Biochemist: What surface does this minibinder cover on its target, bacterial 2-amino-4-hydroxy-6-hydroxymethyldihydropteridine pyrophosphokinase?

The target sequence is: MATVYLGLGANLGDRRANLDAALAALRAHPRIRVLAVSSFIDTAPAGGPPGQPAYLNGAACIETDLEPQTLLEECKRIERALGRTGGGPRWGPRPADLDILLYDQRIVDEPDLVIPHLGLRERRFVLVPLAQIAPDARDPVTGLSIRELAAGVEESG

The 66-residue starting binder is: SEDGLSPEELDRELREFFREDPEFFGWILADIKAGDEDFGRAFVKALKVKSVEELIALLEEVLAEQ

A model of the two together, with the target as the first chain:
């Protein structure tokens, strides 16, 4: 069994309903247990293209025996399921995003999967909710705790 | 509130969607029936179905076809 931290994001339609449905799908999965969920924060688009919708962001702690690549495919399975209900193209925008932030202390560097997630060390909308549920978890790349990383983005801000 | 599909279009899209992954939606149905009311309501809102009862009925109909 591995301890995994997921980033949650939604910026389309009823953002809260979309995140709640994604969490519910994770809870329904027979090889996934959801151990903790952060509160959600509104993230205004900053530094990106003008006119982007605001995100609702959160984090979750799960336990799973799925290997990192298989877990990625299950997360994509959930994202696809939620995306099809809007009547858009099969490959259109997802109403909810599930990102693997940390998978135990593993470092994975493959074309379609990078763990720890690239945004973990730089993005407030990742670090704030993650610090709420896992302040003492460690980034295996830097050795810093999530609390330390979160303090770094606030001070640098 | 999203107003992009007629009720008939939504019903057709949901049934096609559930048929694409019966194993996944079997897990969803089992969890809803075990009494997680918050999960049922969240999925109802996200899929724009009228009620948890309607969602269960659609899932049961589609999964029985498998």
């Amino acid at each position: 069994m591995a301890t995994v931290y997921l980033g949650l994001g939604a910026n389309l339609g009823d953002r809260r309903a979309n995140l709640d449905a994604a969490l519910a799908a994770l809870r329904a999965h027979p090889r996934i247990r959801v151990l903790a969920v952060s509160s959600f924060i509104d993230t205004a688009p900053a530094g990106g293209p003008p006119g982007q919708p605001a995100y609702l962001n959160g984090a979750a702690c799960i336990e799973t025996d799925l290997e990192p690549q298989t877990l990625l495919e299950e997360c994509k399975r959930i994202e696809r399921a939620l995306g099809r209900t809007g009547g858009g193209p099969r490959w259109g925008p997802r109403p909810a995003d599930l990102d693997i932030l940390l998978y135990d202390q593993r470092i994975v560097d493959e074309p379609d999967l990078v763990i720890p997630h690239l945004g973990l060390r730089e993005r407030r909308f990742v670090l704030v909710p993650l610090a709420q549920i896992a302040p003492d978890a460690r980034d295996p790349v830097t050795g810093l705790s999530i609390r330390e990383l979160a303090a770094g983005v606030e001070e640098s801000g | 509130s999203e107003d992009g599909l007629s009720p008939e279009e939504l019903d057709r899209e949901l049934r096609e969607f559930f048929r694409e992954d019966p194993e996944f939606f079997g897990w969803i149905l089992a969890d809803i029936k075990a009494g997680d009311e918050d999960f049922g309501r969240a999925f109802v809102k996200a899929l724009k179905v009228k009620s948890v009862e309607e969602l269960i009925a659609l899932l049961e109909e589609v999964l029985a076809e498998q």

Structural biologist: It covers a patch formed mainly by two helices, with some adjoining loop. All the structures and changes in binding here come from prediction, not measurement.

Biochemist: Does changing the binder's aspartate 21 to histidine leave binding intact?

Structural biologist: No, it is predicted to impair binding. This loop position loses a negative charge, but neither the start nor the mutant sits reliably on the target, so contacts cannot explain the result.

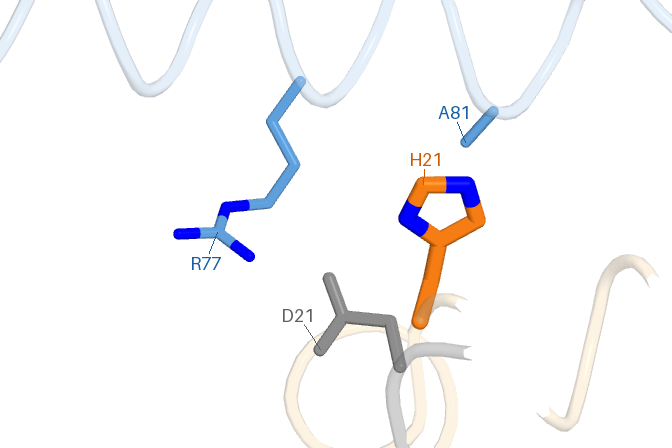
Aspartate 21 to histidine, with the old side chain in gray, the new one in orange, and target Arg77 and Ala81 in blue. Only one of the repeated predictions is pictured each time, with dashes for its possible hydrogen bonds; the text goes by what most predictions agree on, which may be fewer bonds.

Biochemist: Would aspartate 31 to leucine be a step backward for this binder?

Structural biologist: Yes, predicted binding worsens. A hydrophobic side chain replaces an acid in the binder's second helix. With the placement of both versions uncertain, the cause stays open.

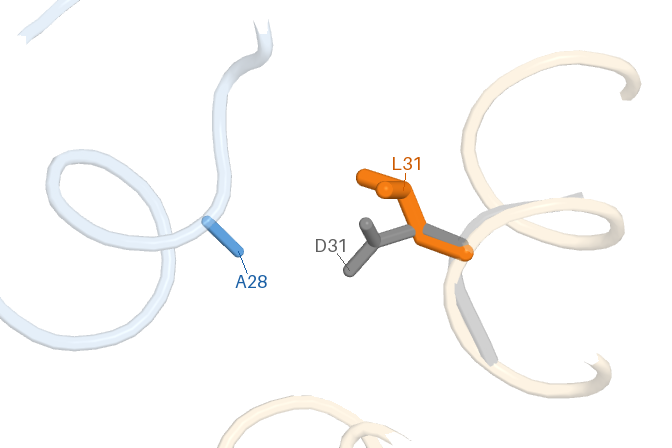
Aspartate 31 to leucine near target Ala28, with the old binder overlaid on the new pose.

Biochemist: Is the phenylalanine 24 to glutamine mutant a stronger binder than the running best?

Structural biologist: No, it is modelled as weaker. Making this second-helix position polar may remove useful hydrophobic surface, though neither version has a trustworthy pose to support that. The start remains the running best.

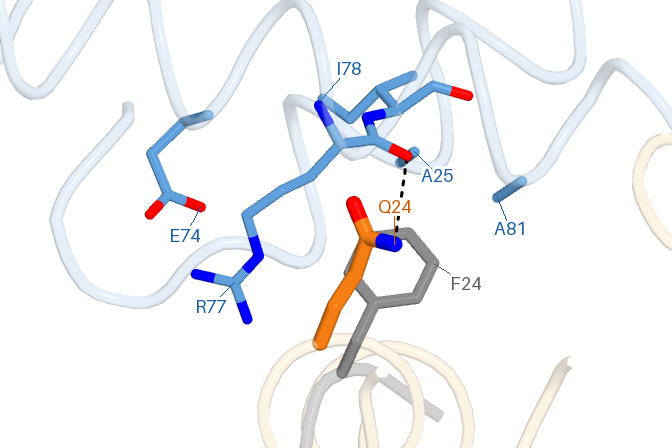
Phenylalanine 24 to glutamine, with target Ala25, Glu74, Arg77, Ile78 and Ala81.

Biochemist: Does the binder bind the target better with phenylalanine 39 to alanine?

Structural biologist: Yes, far better in the prediction. The previously uncertain pose becomes well defined, with Ala39, in the binder's third helix, just grazing target Ala24. Since alanine contributes so little contact, I infer that the ring gets in the way of a close fit. This mutant becomes the running best.

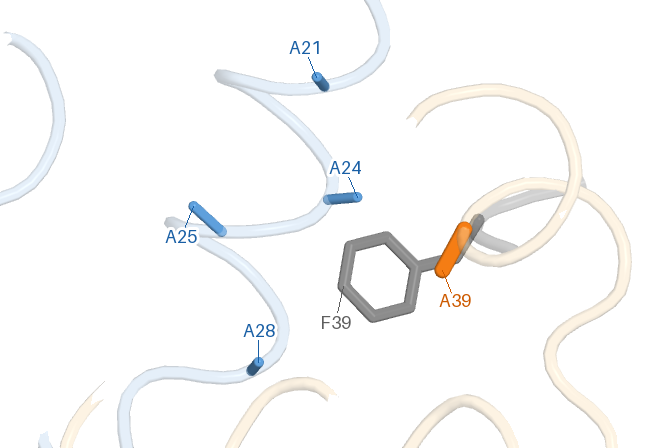
Phenylalanine 39 to alanine, with target Ala21, Ala24, Ala25 and Ala28.

Biochemist: Does alanine 39 to leucine leave binding intact?

Structural biologist: No, it severely impairs predicted binding. The light touch on target Ala24 gives way to an uncertain placement of the whole binder. Leucine and phenylalanine both fare badly, suggesting too little room for a large side chain, however hydrophobic. Alanine stays.

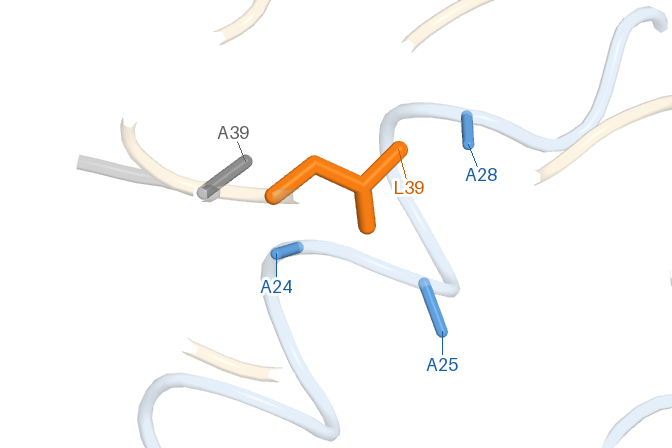
Alanine 39 to leucine, with target Ala24, Ala25 and Ala28.

Biochemist: Would phenylalanine 17 to isoleucine be a step backward?

Structural biologist: No, a predicted step forward. In the binder's first helix, phenylalanine rests against target Ala81, whereas isoleucine meets target Arg84 and Thr85. The smaller, branched side chain may fit better against the nonpolar parts of those residues. Isoleucine joins the running best.

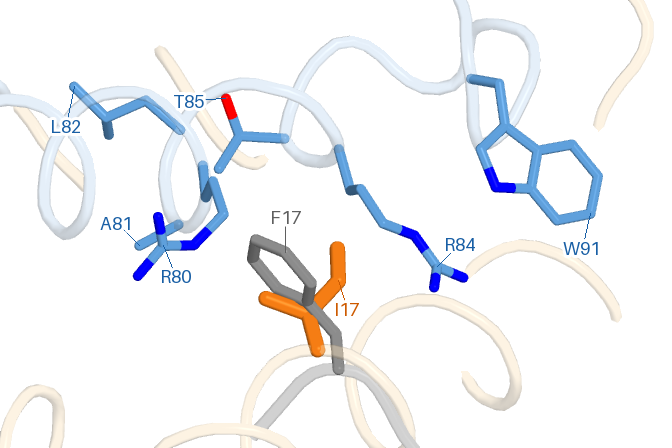
Phenylalanine 17 to isoleucine, with target residues including Ala81, Arg84 and Thr85.

Biochemist: Is the glutamate 23 to tryptophan mutant stronger than the running best?

Structural biologist: No, it is computed to be far weaker. Glu23, in the binder's second helix, forms a salt bridge with target Arg77, and the mutant has no dependable pose. Losing the charge pair is a plausible cause, though the added bulk could also matter.

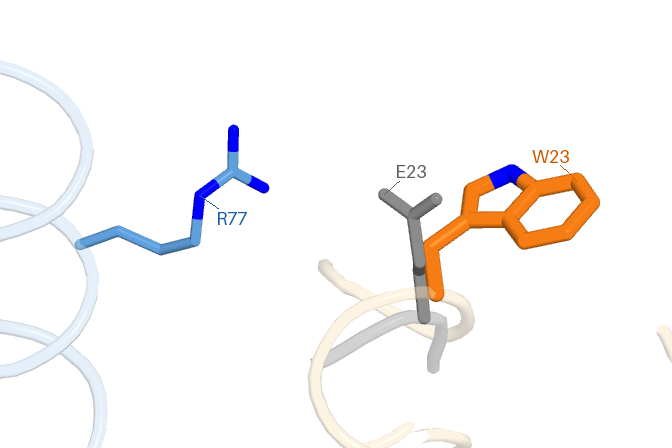
Glutamate 23 to tryptophan, with target Arg77.

Biochemist: Does the binder bind better with aspartate 21 to tryptophan?

Structural biologist: No, predicted binding is far worse. The binder's Asp21 lies against target Arg77 and forms a salt bridge with it. Tryptophan touches target Arg77 and Ile78 but cannot pair charges. Elsewhere, salt bridges from binder Glu20 to target Arg90 and binder Glu23 to target Arg77 disappear, and binder Phe24 leaves target Ala81. Binder Leu10 and Leu14 reach target Thr85, and binder Phe43 reaches target Ala25, but that packing apparently cannot compensate.

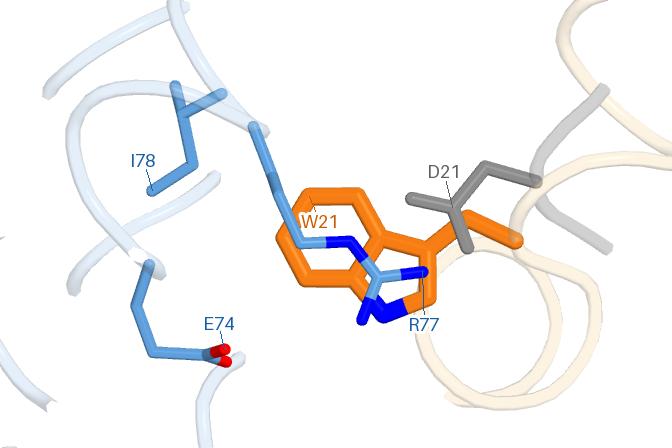
Aspartate 21 to tryptophan, with target Glu74, Arg77 and Ile78.

Biochemist: Does aspartate 21 to glutamate leave binding intact?

Structural biologist: No, it is expected to impair binding. Glutamate forms salt bridges with target Arg77 and Arg80, but lacks aspartate's packing against the former. Binder Trp27 also loses contact with target Arg77, and binder Glu20 loses its bridge to target Arg90. Charge alone seems insufficient, and the extra methylene may disturb the local fit.

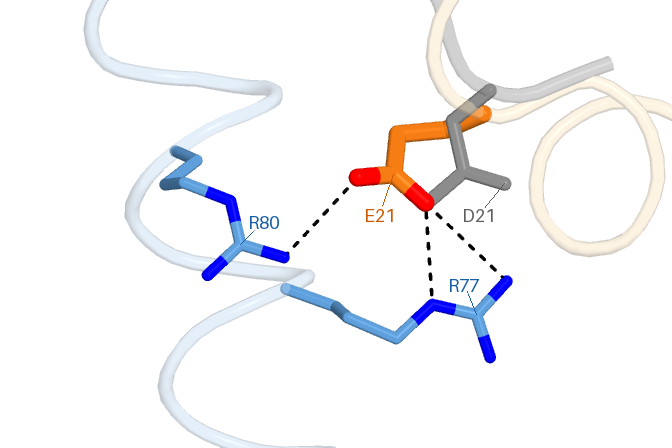
Aspartate 21 to glutamate, with target Arg77 and Arg80.

Biochemist: Would alanine 46 to glutamine be a step backward?

Structural biologist: No, the prediction is more like standing still. Ala46, in the binder's third helix, only brushes target Ala17, Asn18, Ala21 and Thr85. Glutamine hydrogen-bonds to target Asn18 and Thr85 and lies against target Ala21 and Thr85. Binder Phe25 shifts from target Ala81 to Thr85, while binder Glu20 and Phe43 gain packing with target Arg84 and Thr85, respectively. The cost of stripping water from the amide may cancel these gains. The substitution is not kept.

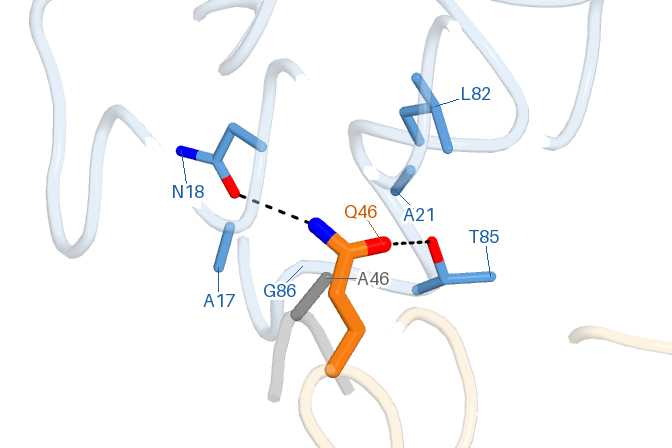
Alanine 46 to glutamine, with target residues including Ala17, Asn18, Ala21 and Thr85.

Biochemist: Is the alanine 46 to valine mutant stronger than the running best?

Structural biologist: Yes, it is predicted to be stronger. Valine nestles against target Ala17, Asn18, Ala21 and Thr85, which alanine scarcely reaches. Binder Asp36 gains a salt bridge with target Arg27, and binder Glu20 settles against target Arg84 while losing its bridge to target Arg90. Binder Phe25 leaves target Ala81. Valine probably fills the space without glutamine's cost of burying a polar group, and it is carried forward.

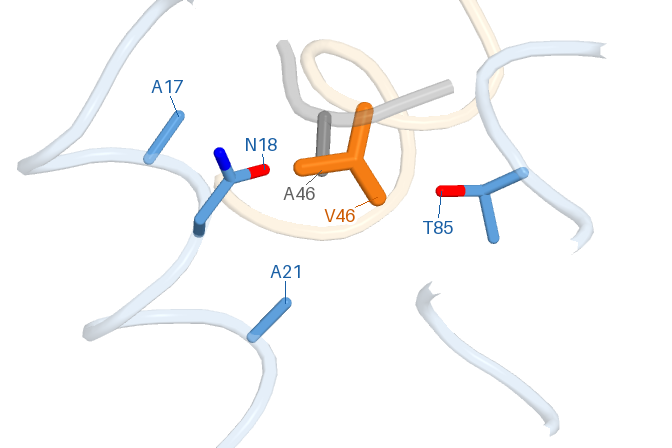
Alanine 46 to valine, with target Ala17, Asn18, Ala21 and Thr85.

Biochemist: Does the binder bind better with glutamate 16 to tyrosine?

Structural biologist: No, modelled binding is worse. Glu16, in the binder's first helix, skims target Arg84, while tyrosine finds no consistent partner. Binder Phe25 regains target Ala81, but binder Glu20 loses both its packing and its salt bridge with target Arg84. The harm may therefore come indirectly, through a neighbor one helical turn away.

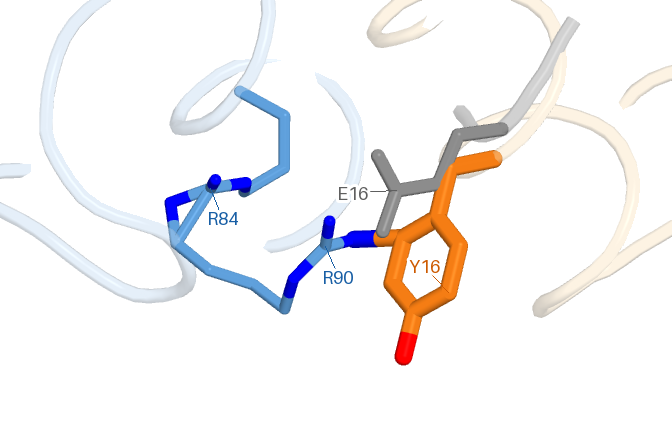
Glutamate 16 to tyrosine, with target Arg84 and Arg90.

Biochemist: Does phenylalanine 43 to tryptophan leave binding intact?

Structural biologist: Yes, predicted binding is essentially untouched. Phe43, in the binder's third helix, sits against target Ala21, Ala24 and Leu82. Tryptophan gives up target Ala24, keeps the others and hydrogen-bonds to the backbone of target Ala21. Binder Phe24 also picks up target Arg77. It looks like an even trade, and phenylalanine stays.

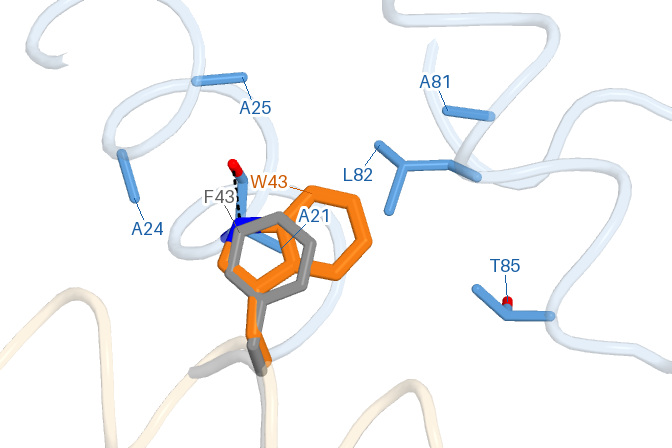
Phenylalanine 43 to tryptophan, with target residues including Ala21, Ala24 and Leu82.

Biochemist: Would tryptophan 27 to lysine be a step backward?

Structural biologist: Yes, computed binding worsens. Trp27, in the binder's second helix, spreads across target Ala28, His29, Pro30 and Arg77. Lysine loses that packing and puts a positive charge near target Arg77, while binder Phe43 loses target Ala24. Lost surface and charge repulsion probably both contribute.

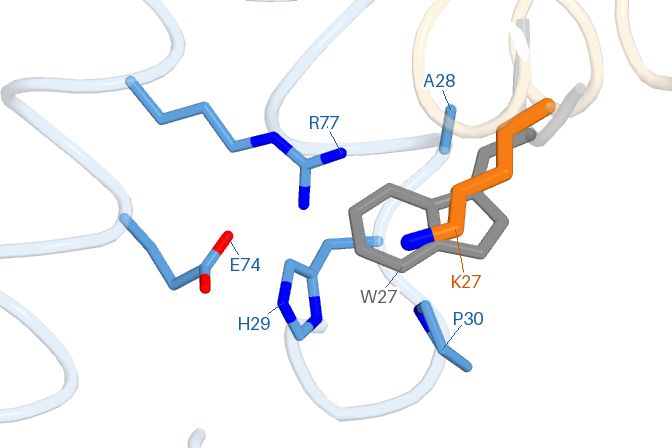
Tryptophan 27 to lysine, with target Ala28, His29, Pro30, Glu74 and Arg77.

Biochemist: Is the phenylalanine 24 to leucine mutant stronger than the running best?

Structural biologist: No, it is predicted to be equivalent. Phenylalanine contacts target Ala25, Ile78 and Ala81, of which leucine keeps only Ile78. Other contacts may compensate: binder Glu16 forms a salt bridge with target Arg84, binder Asp21 leans on target Arg77, and binder Phe25 meets target Ala81. Given glutamine's poorer showing in the starting binder, hydrophobicity may matter more here than an aromatic ring. The running best is unchanged.

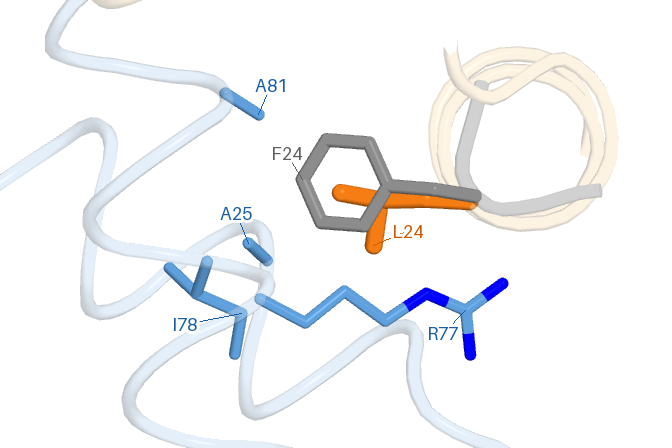
Phenylalanine 24 to leucine, with target Ala25, Arg77, Ile78 and Ala81.

Biochemist: Does the binder bind better with aspartate 21 to glutamine?

Structural biologist: No, it is predicted to bind worse. Neutral glutamine touches target Arg77 but forfeits aspartate's salt bridge, and binder Glu20 loses its packing against target Arg84. With histidine, tryptophan and glutamate also falling short, this loop position seems to need both a negative charge and a short reach.

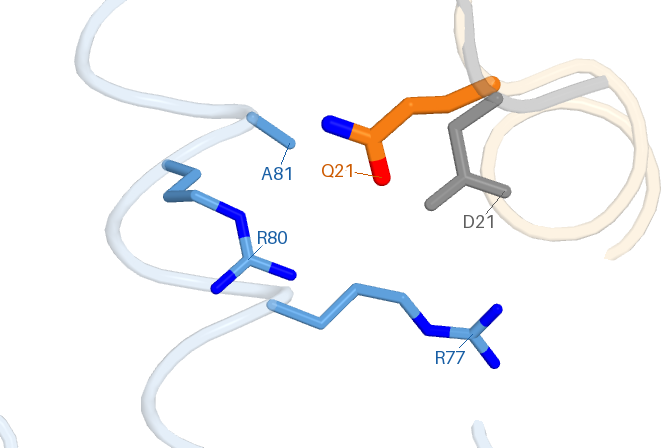
Aspartate 21 to glutamine, with target Arg77, Arg80 and Ala81.

Biochemist: Which design ranks best overall?

Structural biologist: The one combining phenylalanine 39 to alanine, phenylalanine 17 to isoleucine and alanine 46 to valine. It is predicted to bind far better than the start, with a confidently modelled interface.

Its sequence is: SEDGLSPEELDRELREIFREDPEFFGWILADIKAGDEDAGRAFVKVLKVKSVEELIALLEEVLAEQ

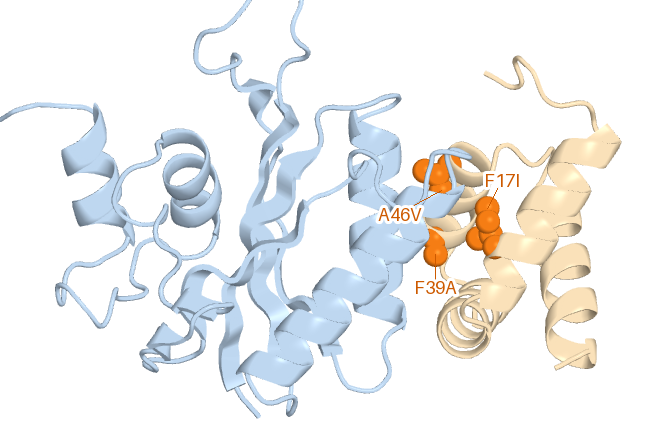
The whole final complex, with the target in pale blue, the binder in pale orange and the side chains that differ from the start as orange spheres.

Biochemist: What does this target want from a binder?

Structural biologist: The predictions favor closely fitted hydrophobic side chains over its alanine-rich helices. On the binder, that means tiny alanine at 39, branched isoleucine at 17 and valine at 46, and tryptophan's broad ring at 27. There is some freedom at 24, where phenylalanine or leucine serves, and at 43, which accepts phenylalanine or tryptophan.

Around that core, they favor acids facing the target's arginines: binder Asp21 and Glu23 with target Arg77, binder Glu20 with target Arg84, and binder Asp36 with target Arg27. The case for binder positions 20 and 36 rests on modelled contacts alone.

They argue against bulk at binder position 39, glutamine at 24, a positive charge at 27, and trading the acids at 16, 23 or 31 for large hydrophobic residues. At 21, they favor short, charged aspartate even over glutamate.